# Side-chain replacements in a minibinder against a HigB family toxin

The target was a type II toxin-antitoxin system HigB family toxin from Bacteroidota.

Target sequence: MIIVNQRLVDEFSFKNASTRRSLATWRKITEEAIWKKKLDVIKSFPNAKMLANNRARFEIIHNKFRLIGQIYYDQKIVEIRFIGTHNEYDKIDPSTV

Starting binder sequence: QISEEFKRVLRIFLRILRRLLKSKFFSKRQKRQIRIAIEFIKNILKNRNGKNREELEKLAIRLMISIIELLIREAIEKRRQ

All structures and binding outcomes here were computed by a predictive model, and none was measured.

## Arg29 to His, Gln33 to Lys, Leu63 to Gln

In the starting binder, Arg29 formed a salt bridge with target Glu31, Gln33 touched target Ile2 and hydrogen-bonded to Glu31, and Leu63 lay against target Ile2 and Val4. Replacing all three left predicted binding about unchanged.

His29 and Lys33 made no steady contact, and Gln63 kept only Val4. The binder shifted, bringing its Phe40 to target Val4 and its Asn43 to the backbone of target Gln75, which may have offset the losses. The starting design remained the parent.

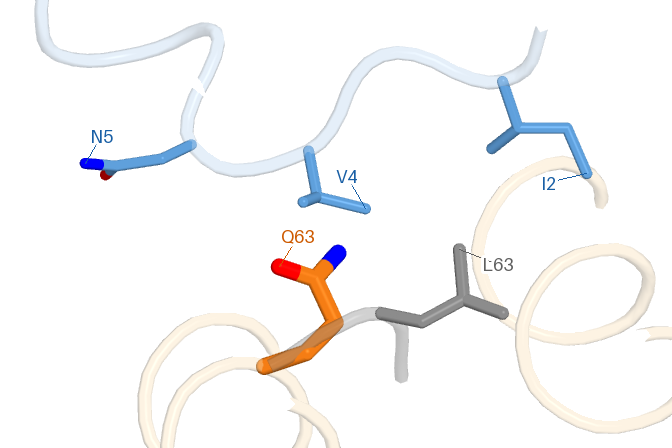
Leu63 to Gln beside target Ile2, Val4 and Asn5, with the old side chain gray, the new one orange and target residues blue. The close-ups each come from a single predicted structure, whose polar contacts are dashed; the text follows the consensus of the predictions, so the two can differ.

## Glu5 to Ala, Ile36 to Asp

Binder Glu5, in helix 1, had no steady target contact, while Ile36, in helix 2, rested on target Ile2 and Lys76. Predicted binding was improved, and the variant became the parent.

Asp36 formed a salt bridge with Lys76, and binder Gln33 gained hydrogen bonds to the target backbone at Met1 and Glu31. With Ala5 still out of contact, the charge pair was the likelier cause, although neither replacement was tested alone.

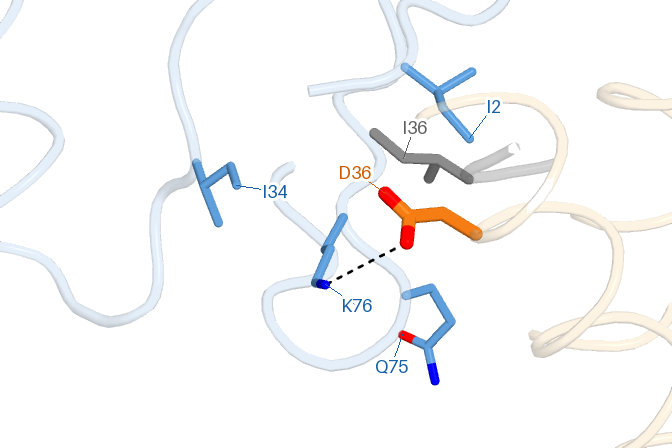
Ile36 to Asp among target Ile2, Ile34, Gln75 and Lys76.

## Arg32 to Asn, Gln33 to Glu, Ala37 to Leu

Along binder helix 2, Arg32 touched target Ile34, Gln33 bonded to the target backbone, and Ala37 grazed target Ile2. The variant was predicted to bind far worse and was dropped.

No reliable bound arrangement emerged. Glutamate lacks the amide hydrogen-bond donor of glutamine and may have been repelled by target Glu31 and Glu32, especially with the positive Arg32 gone.

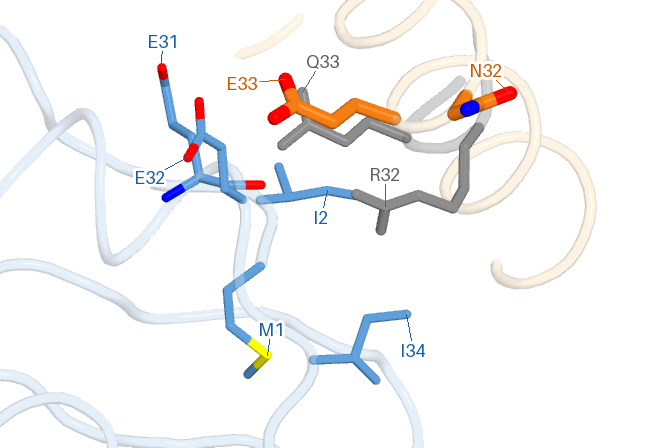
Gln33 to Glu and Arg32 to Asn, laid onto the parent's pose near target Met1, Ile2, Glu31, Glu32 and Ile34.

## Ala37 to Gly, Glu55 to Thr, Leu56 to His

Binder Ala37 lay just within reach of target Ile2. In helix 3, Glu55 hydrogen-bonded to target Gln70 and Tyr72, and Leu56 leaned on Tyr72. Predicted binding was much weaker, so the parent stayed.

The binder could not be placed with confidence. Disturbing both partners of Tyr72 was a plausible cause, and glycine may also have loosened helix 2.

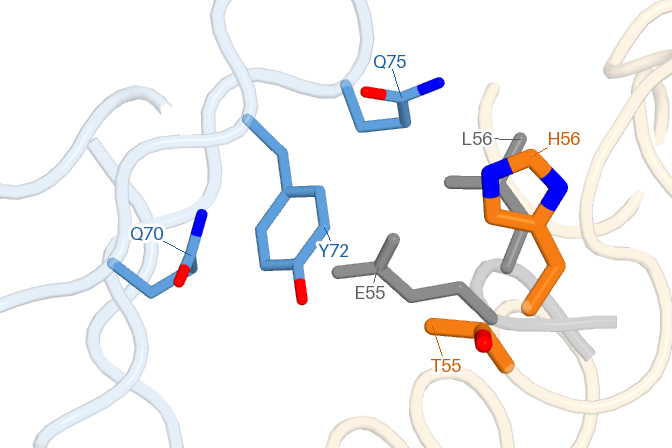
Glu55 to Thr and Leu56 to His near target Gln70, Tyr72 and Gln75.

## Leu59 to Lys, Arg62 to Lys, Arg73 to Ala

In binder helix 3, Leu59 covered target Tyr72, Ile77 and Glu79, while Arg62 and Arg73 formed salt bridges with target Glu79 and Asp10, respectively. The combination was predicted to be very harmful and was discarded.

The modelled complex was too uncertain to show new contacts. Lys59 would have put a charge on a largely nonpolar strand surface, and Ala73 could not pair with Asp10; either could have contributed.

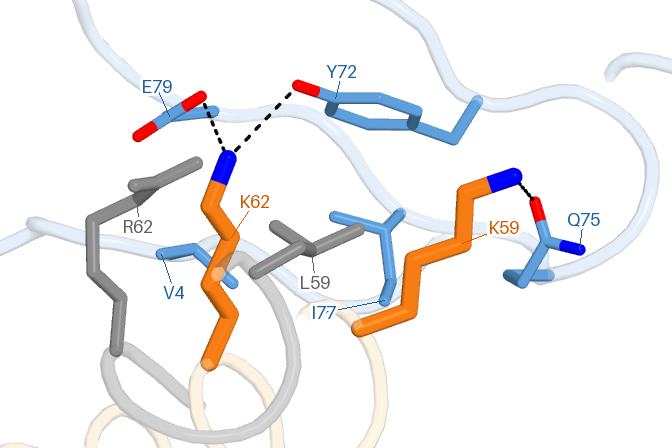
Leu59 to Lys and Arg62 to Lys near target Val4, Tyr72, Ile77 and Glu79.

## Arg29 to Thr

Arg29, in binder helix 2, lay against target Glu31 and Glu32 and formed a salt bridge with the former. This single replacement was predicted to strengthen binding and was carried forward.

Thr29 touched both glutamates without the salt bridge. Binder Arg32 gained a hydrogen bond to the Glu32 backbone, while Gln33 lost its bond to that of Glu31. The shorter side chain perhaps let the helix settle more favorably.

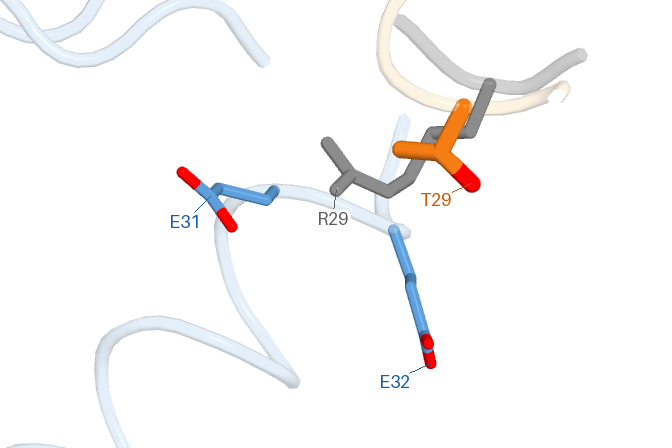
Arg29 to Thr beside target Glu31 and Glu32.

## Phe40 to Leu

Phe40, farther along binder helix 2, rested on target Gln75 and Ile77. With leucine there, predicted binding was greatly reduced, and phenylalanine was retained.

Leu40 reached only Gln75, and binder Glu55 and Leu56 lost hold of target Tyr72, despite new contacts elsewhere in helix 3. The larger ring probably both covered Ile77 and helped position the binder.

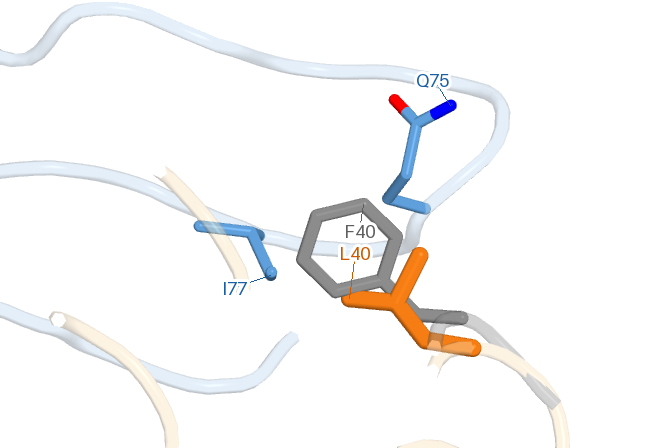
Phe40 to Leu beside target Gln75 and Ile77.

## Asp36 to Lys, Glu55 to Ser

Binder Asp36 paired with target Lys76, and Glu55 hydrogen-bonded to target Gln70 and Tyr72. The replacements were predicted to weaken binding severely and were not kept.

No dependable pose was found. Lys36 would have faced another lysine, and serine was probably too short to preserve the bonds of Glu55; the two effects could not be separated.

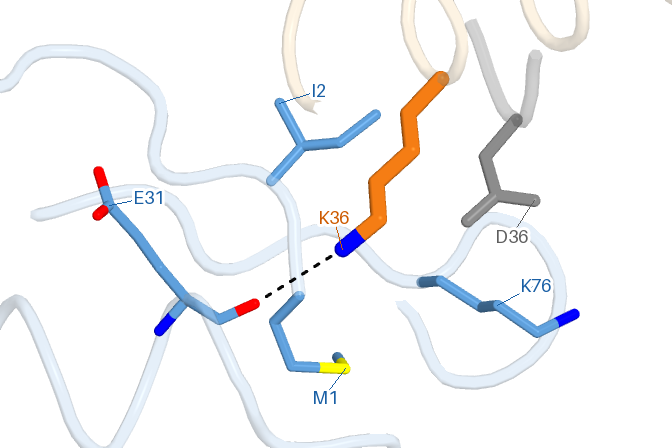
Asp36 to Lys near target Met1, Ile2, Glu31 and Lys76.

## Lys58 to Arg, Arg62 to Leu, Glu74 to Val

Of these helix 3 residues, only Arg62 held the target steadily, through a salt bridge with its Glu79. The variant was predicted to bind better and became the parent.

Arg58 took over the salt bridge and hydrogen-bonded to target Tyr72, though it sat near target Arg81. Leu62 lay on target Val4 and Glu79, and Val74 made no steady contact. The gain may have come from adding nonpolar contact while preserving a partner for Glu79.

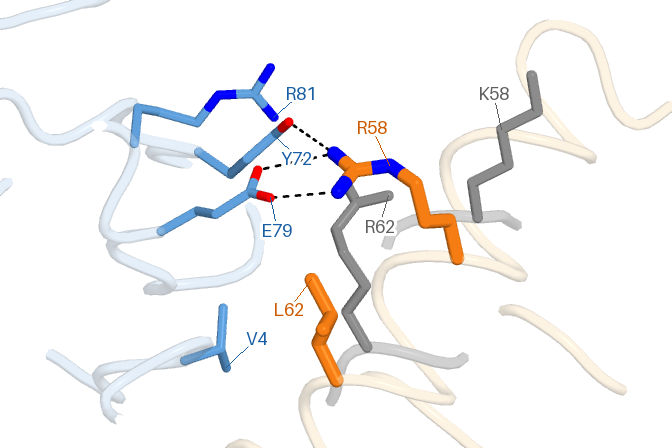
Arg62 to Leu and Lys58 to Arg with target Val4, Tyr72, Glu79 and Arg81.

## Thr29 to Val, Gln33 to Lys, Leu62 to Ala

Binder Thr29 touched target Glu31 and Glu32, Gln33 engaged target Ile2 and the Met1 backbone, and Leu62 spanned target Val4 and Glu79. Predicted binding was far weaker, and the parent stood.

Val29 kept only Glu32, Lys33 only Ile2, and Ala62 only Val4. These scattered losses probably added up.

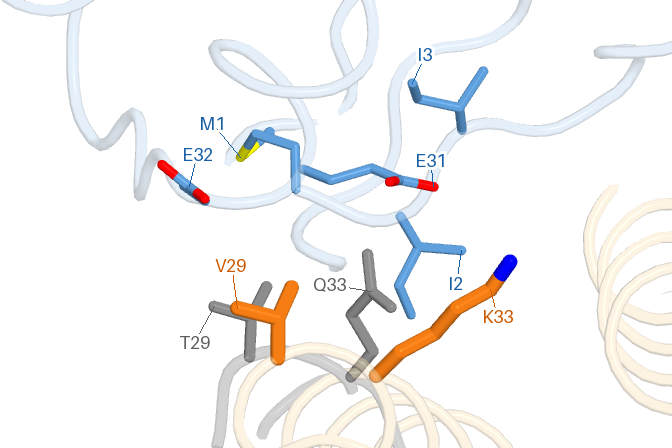
Gln33 to Lys and Thr29 to Val near target Met1, Ile2, Glu31 and Glu32.

## Lys51 to Pro

Lys51 sat in a binder loop without steady target contact. Proline was predicted to be harmless but brought no clear gain and was not adopted. Pro51 also stayed off the target, and the loop apparently tolerated its rigidity.

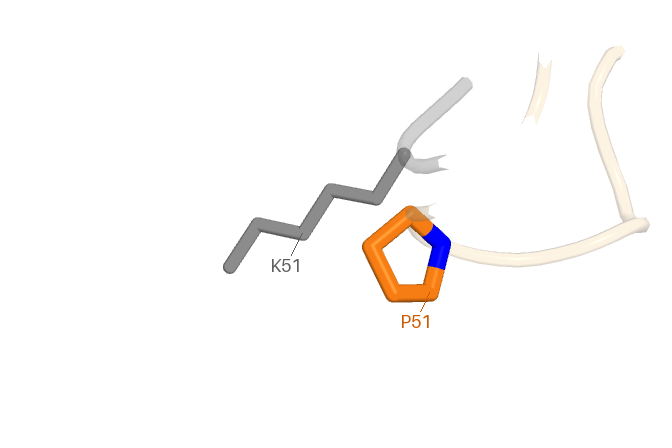
Lys51 to Pro, with no target residue close enough to draw.

## Gln33 to Met, Leu56 to Met, Ser66 to Ala

Binder Gln33 and Ser66 hydrogen-bonded to the target backbone at Met1 and Ile3, respectively, and Leu56 only brushed target Gln75. Predicted binding was stronger, and all three replacements were kept.

Met33 lay against target Ile2 and Glu31, Met56 reached target Tyr72 and Gln75, and Ala66 retained the serine's contact with target Val4. A closer fit by the flexible methionines, perhaps aided by alanine's preference for helices, seemed to outweigh the lost hydrogen bonds.

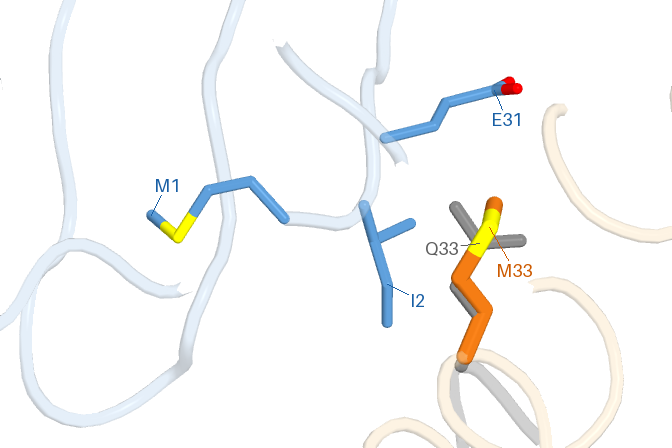
Gln33 to Met beside target Met1, Ile2 and Glu31.

## Gln1 to Ser, Ile61 to Asp

Neither Gln1, at the binder's N terminus, nor Ile61, in helix 3, touched the target steadily. Predicted binding was essentially unchanged, and the parent stayed. The new residues were likewise out of contact, which probably explained the tolerance.

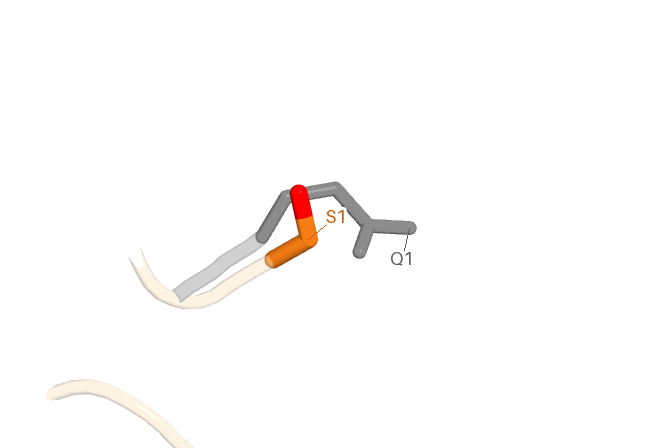
Gln1 to Ser, with no target residue near enough to show.

## Ser23 to Asn, Gln30 to Glu, Arg73 to Glu

Binder Ser23, in a loop, and Gln30, in helix 2, had no steady partners. Arg73 now paired with target Glu31 but lay near target Arg27. The variant was predicted to bind about as well as the parent and was set aside.

Asn23 and Glu30 stayed out of contact, while Glu73 paired with Arg27. One salt bridge had apparently been traded for another of similar worth.

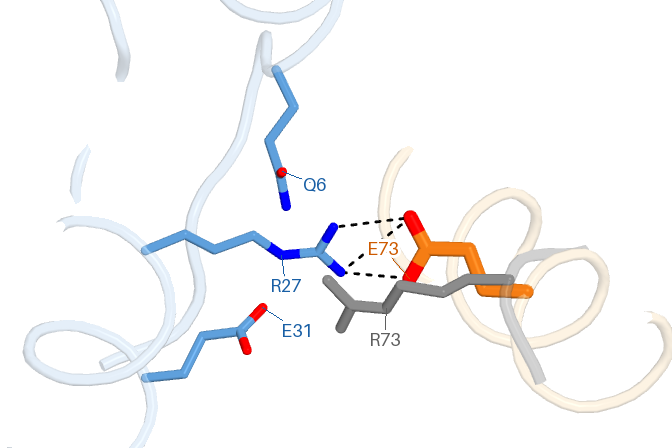
Arg73 to Glu near target Gln6, Arg27 and Glu31.

## Arg32 to Asn, Leu62 to Thr, Glu69 to Gln

Binder Arg32 bonded to the backbone of target Glu31 and Glu32 and touched Ile34. Leu62 covered target Val4 and Glu79, and Glu69 lay near the like-charged target Asp10. Predicted binding was reduced, so the parent was retained.

Asn32 lost steady contact, Thr62 kept only Val4, and Gln69 grazed target Gln6. Any relief of repulsion seemed too small to repay these losses.

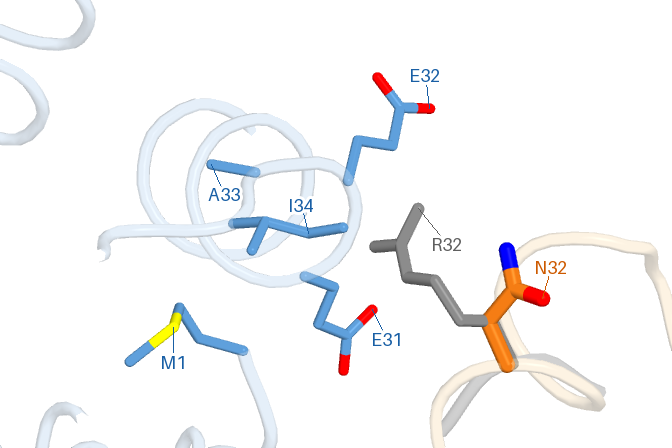
Arg32 to Asn near target Glu31, Glu32, Ala33 and Ile34.

## Ala37 to Leu, Leu62 to His

Binder Ala37 scarcely reached target Ile2, while Leu62 rested on target Val4 and Glu79. This pair was predicted to weaken binding greatly and was dropped.

Leu37 still only grazed Ile2, and His62 lost Glu79, although binder Leu63 gained Val4 and Ile77 on the target. These modest changes did not explain the size of the effect.

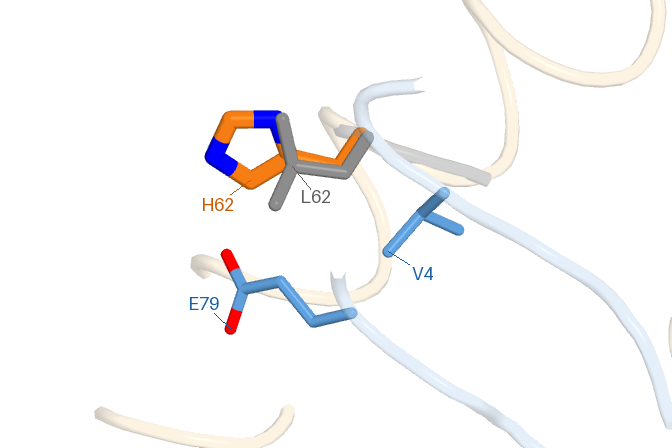
Leu62 to His beside target Val4 and Glu79.

## The final design

The best design was the variant that introduced Met33, Met56 and Ala66, and it also carried Ala5, Thr29, Asp36, Arg58, Leu62 and Val74. It was predicted to bind far better than the start, with a confidently modelled interface.

Final sequence: QISEAFKRVLRIFLRILRRLLKSKFFSKTQKRMIRDAIEFIKNILKNRNGKNREEMERLAILLMIAIIELLIRVAIEKRRQ

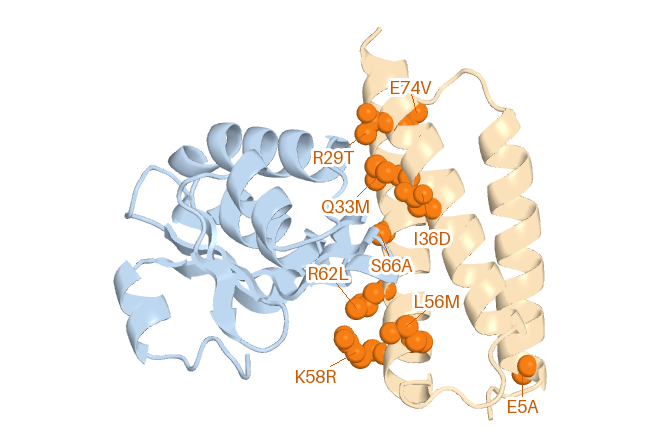
The final complex, with the target pale blue, the binder pale orange and side chains that differ from the start as orange spheres.

## What the predictions favored

On binder helix 2, the clearest preferences, each tested alone, were threonine over arginine at position 29, beside target Glu31 and Glu32, and phenylalanine over leucine at 40, against target Gln75 and Ile77. Combined replacements pointed to arginine at 32 for bonding to the target backbone, methionine at 33 over target Ile2, and an acid at 36 opposite target Lys76.

On helix 3, the predictions favored surrounding target Tyr72 with hydrogen-bonding Glu55 and Arg58 and nonpolar Met56 and Leu59, with Arg58 also pairing with target Glu79. Nonpolar Leu62, Leu63 and Ala66 covered the target strand bearing Ile2 and Val4. Position 73 appeared to accept either charge.

Changes to avoid, inferred from variants with several replacements, included lysine at 36 or 59, glutamate at 33, shorter side chains at 32 or 55, leucine or glycine in place of Ala37, and alanine, threonine or histidine in place of Leu62.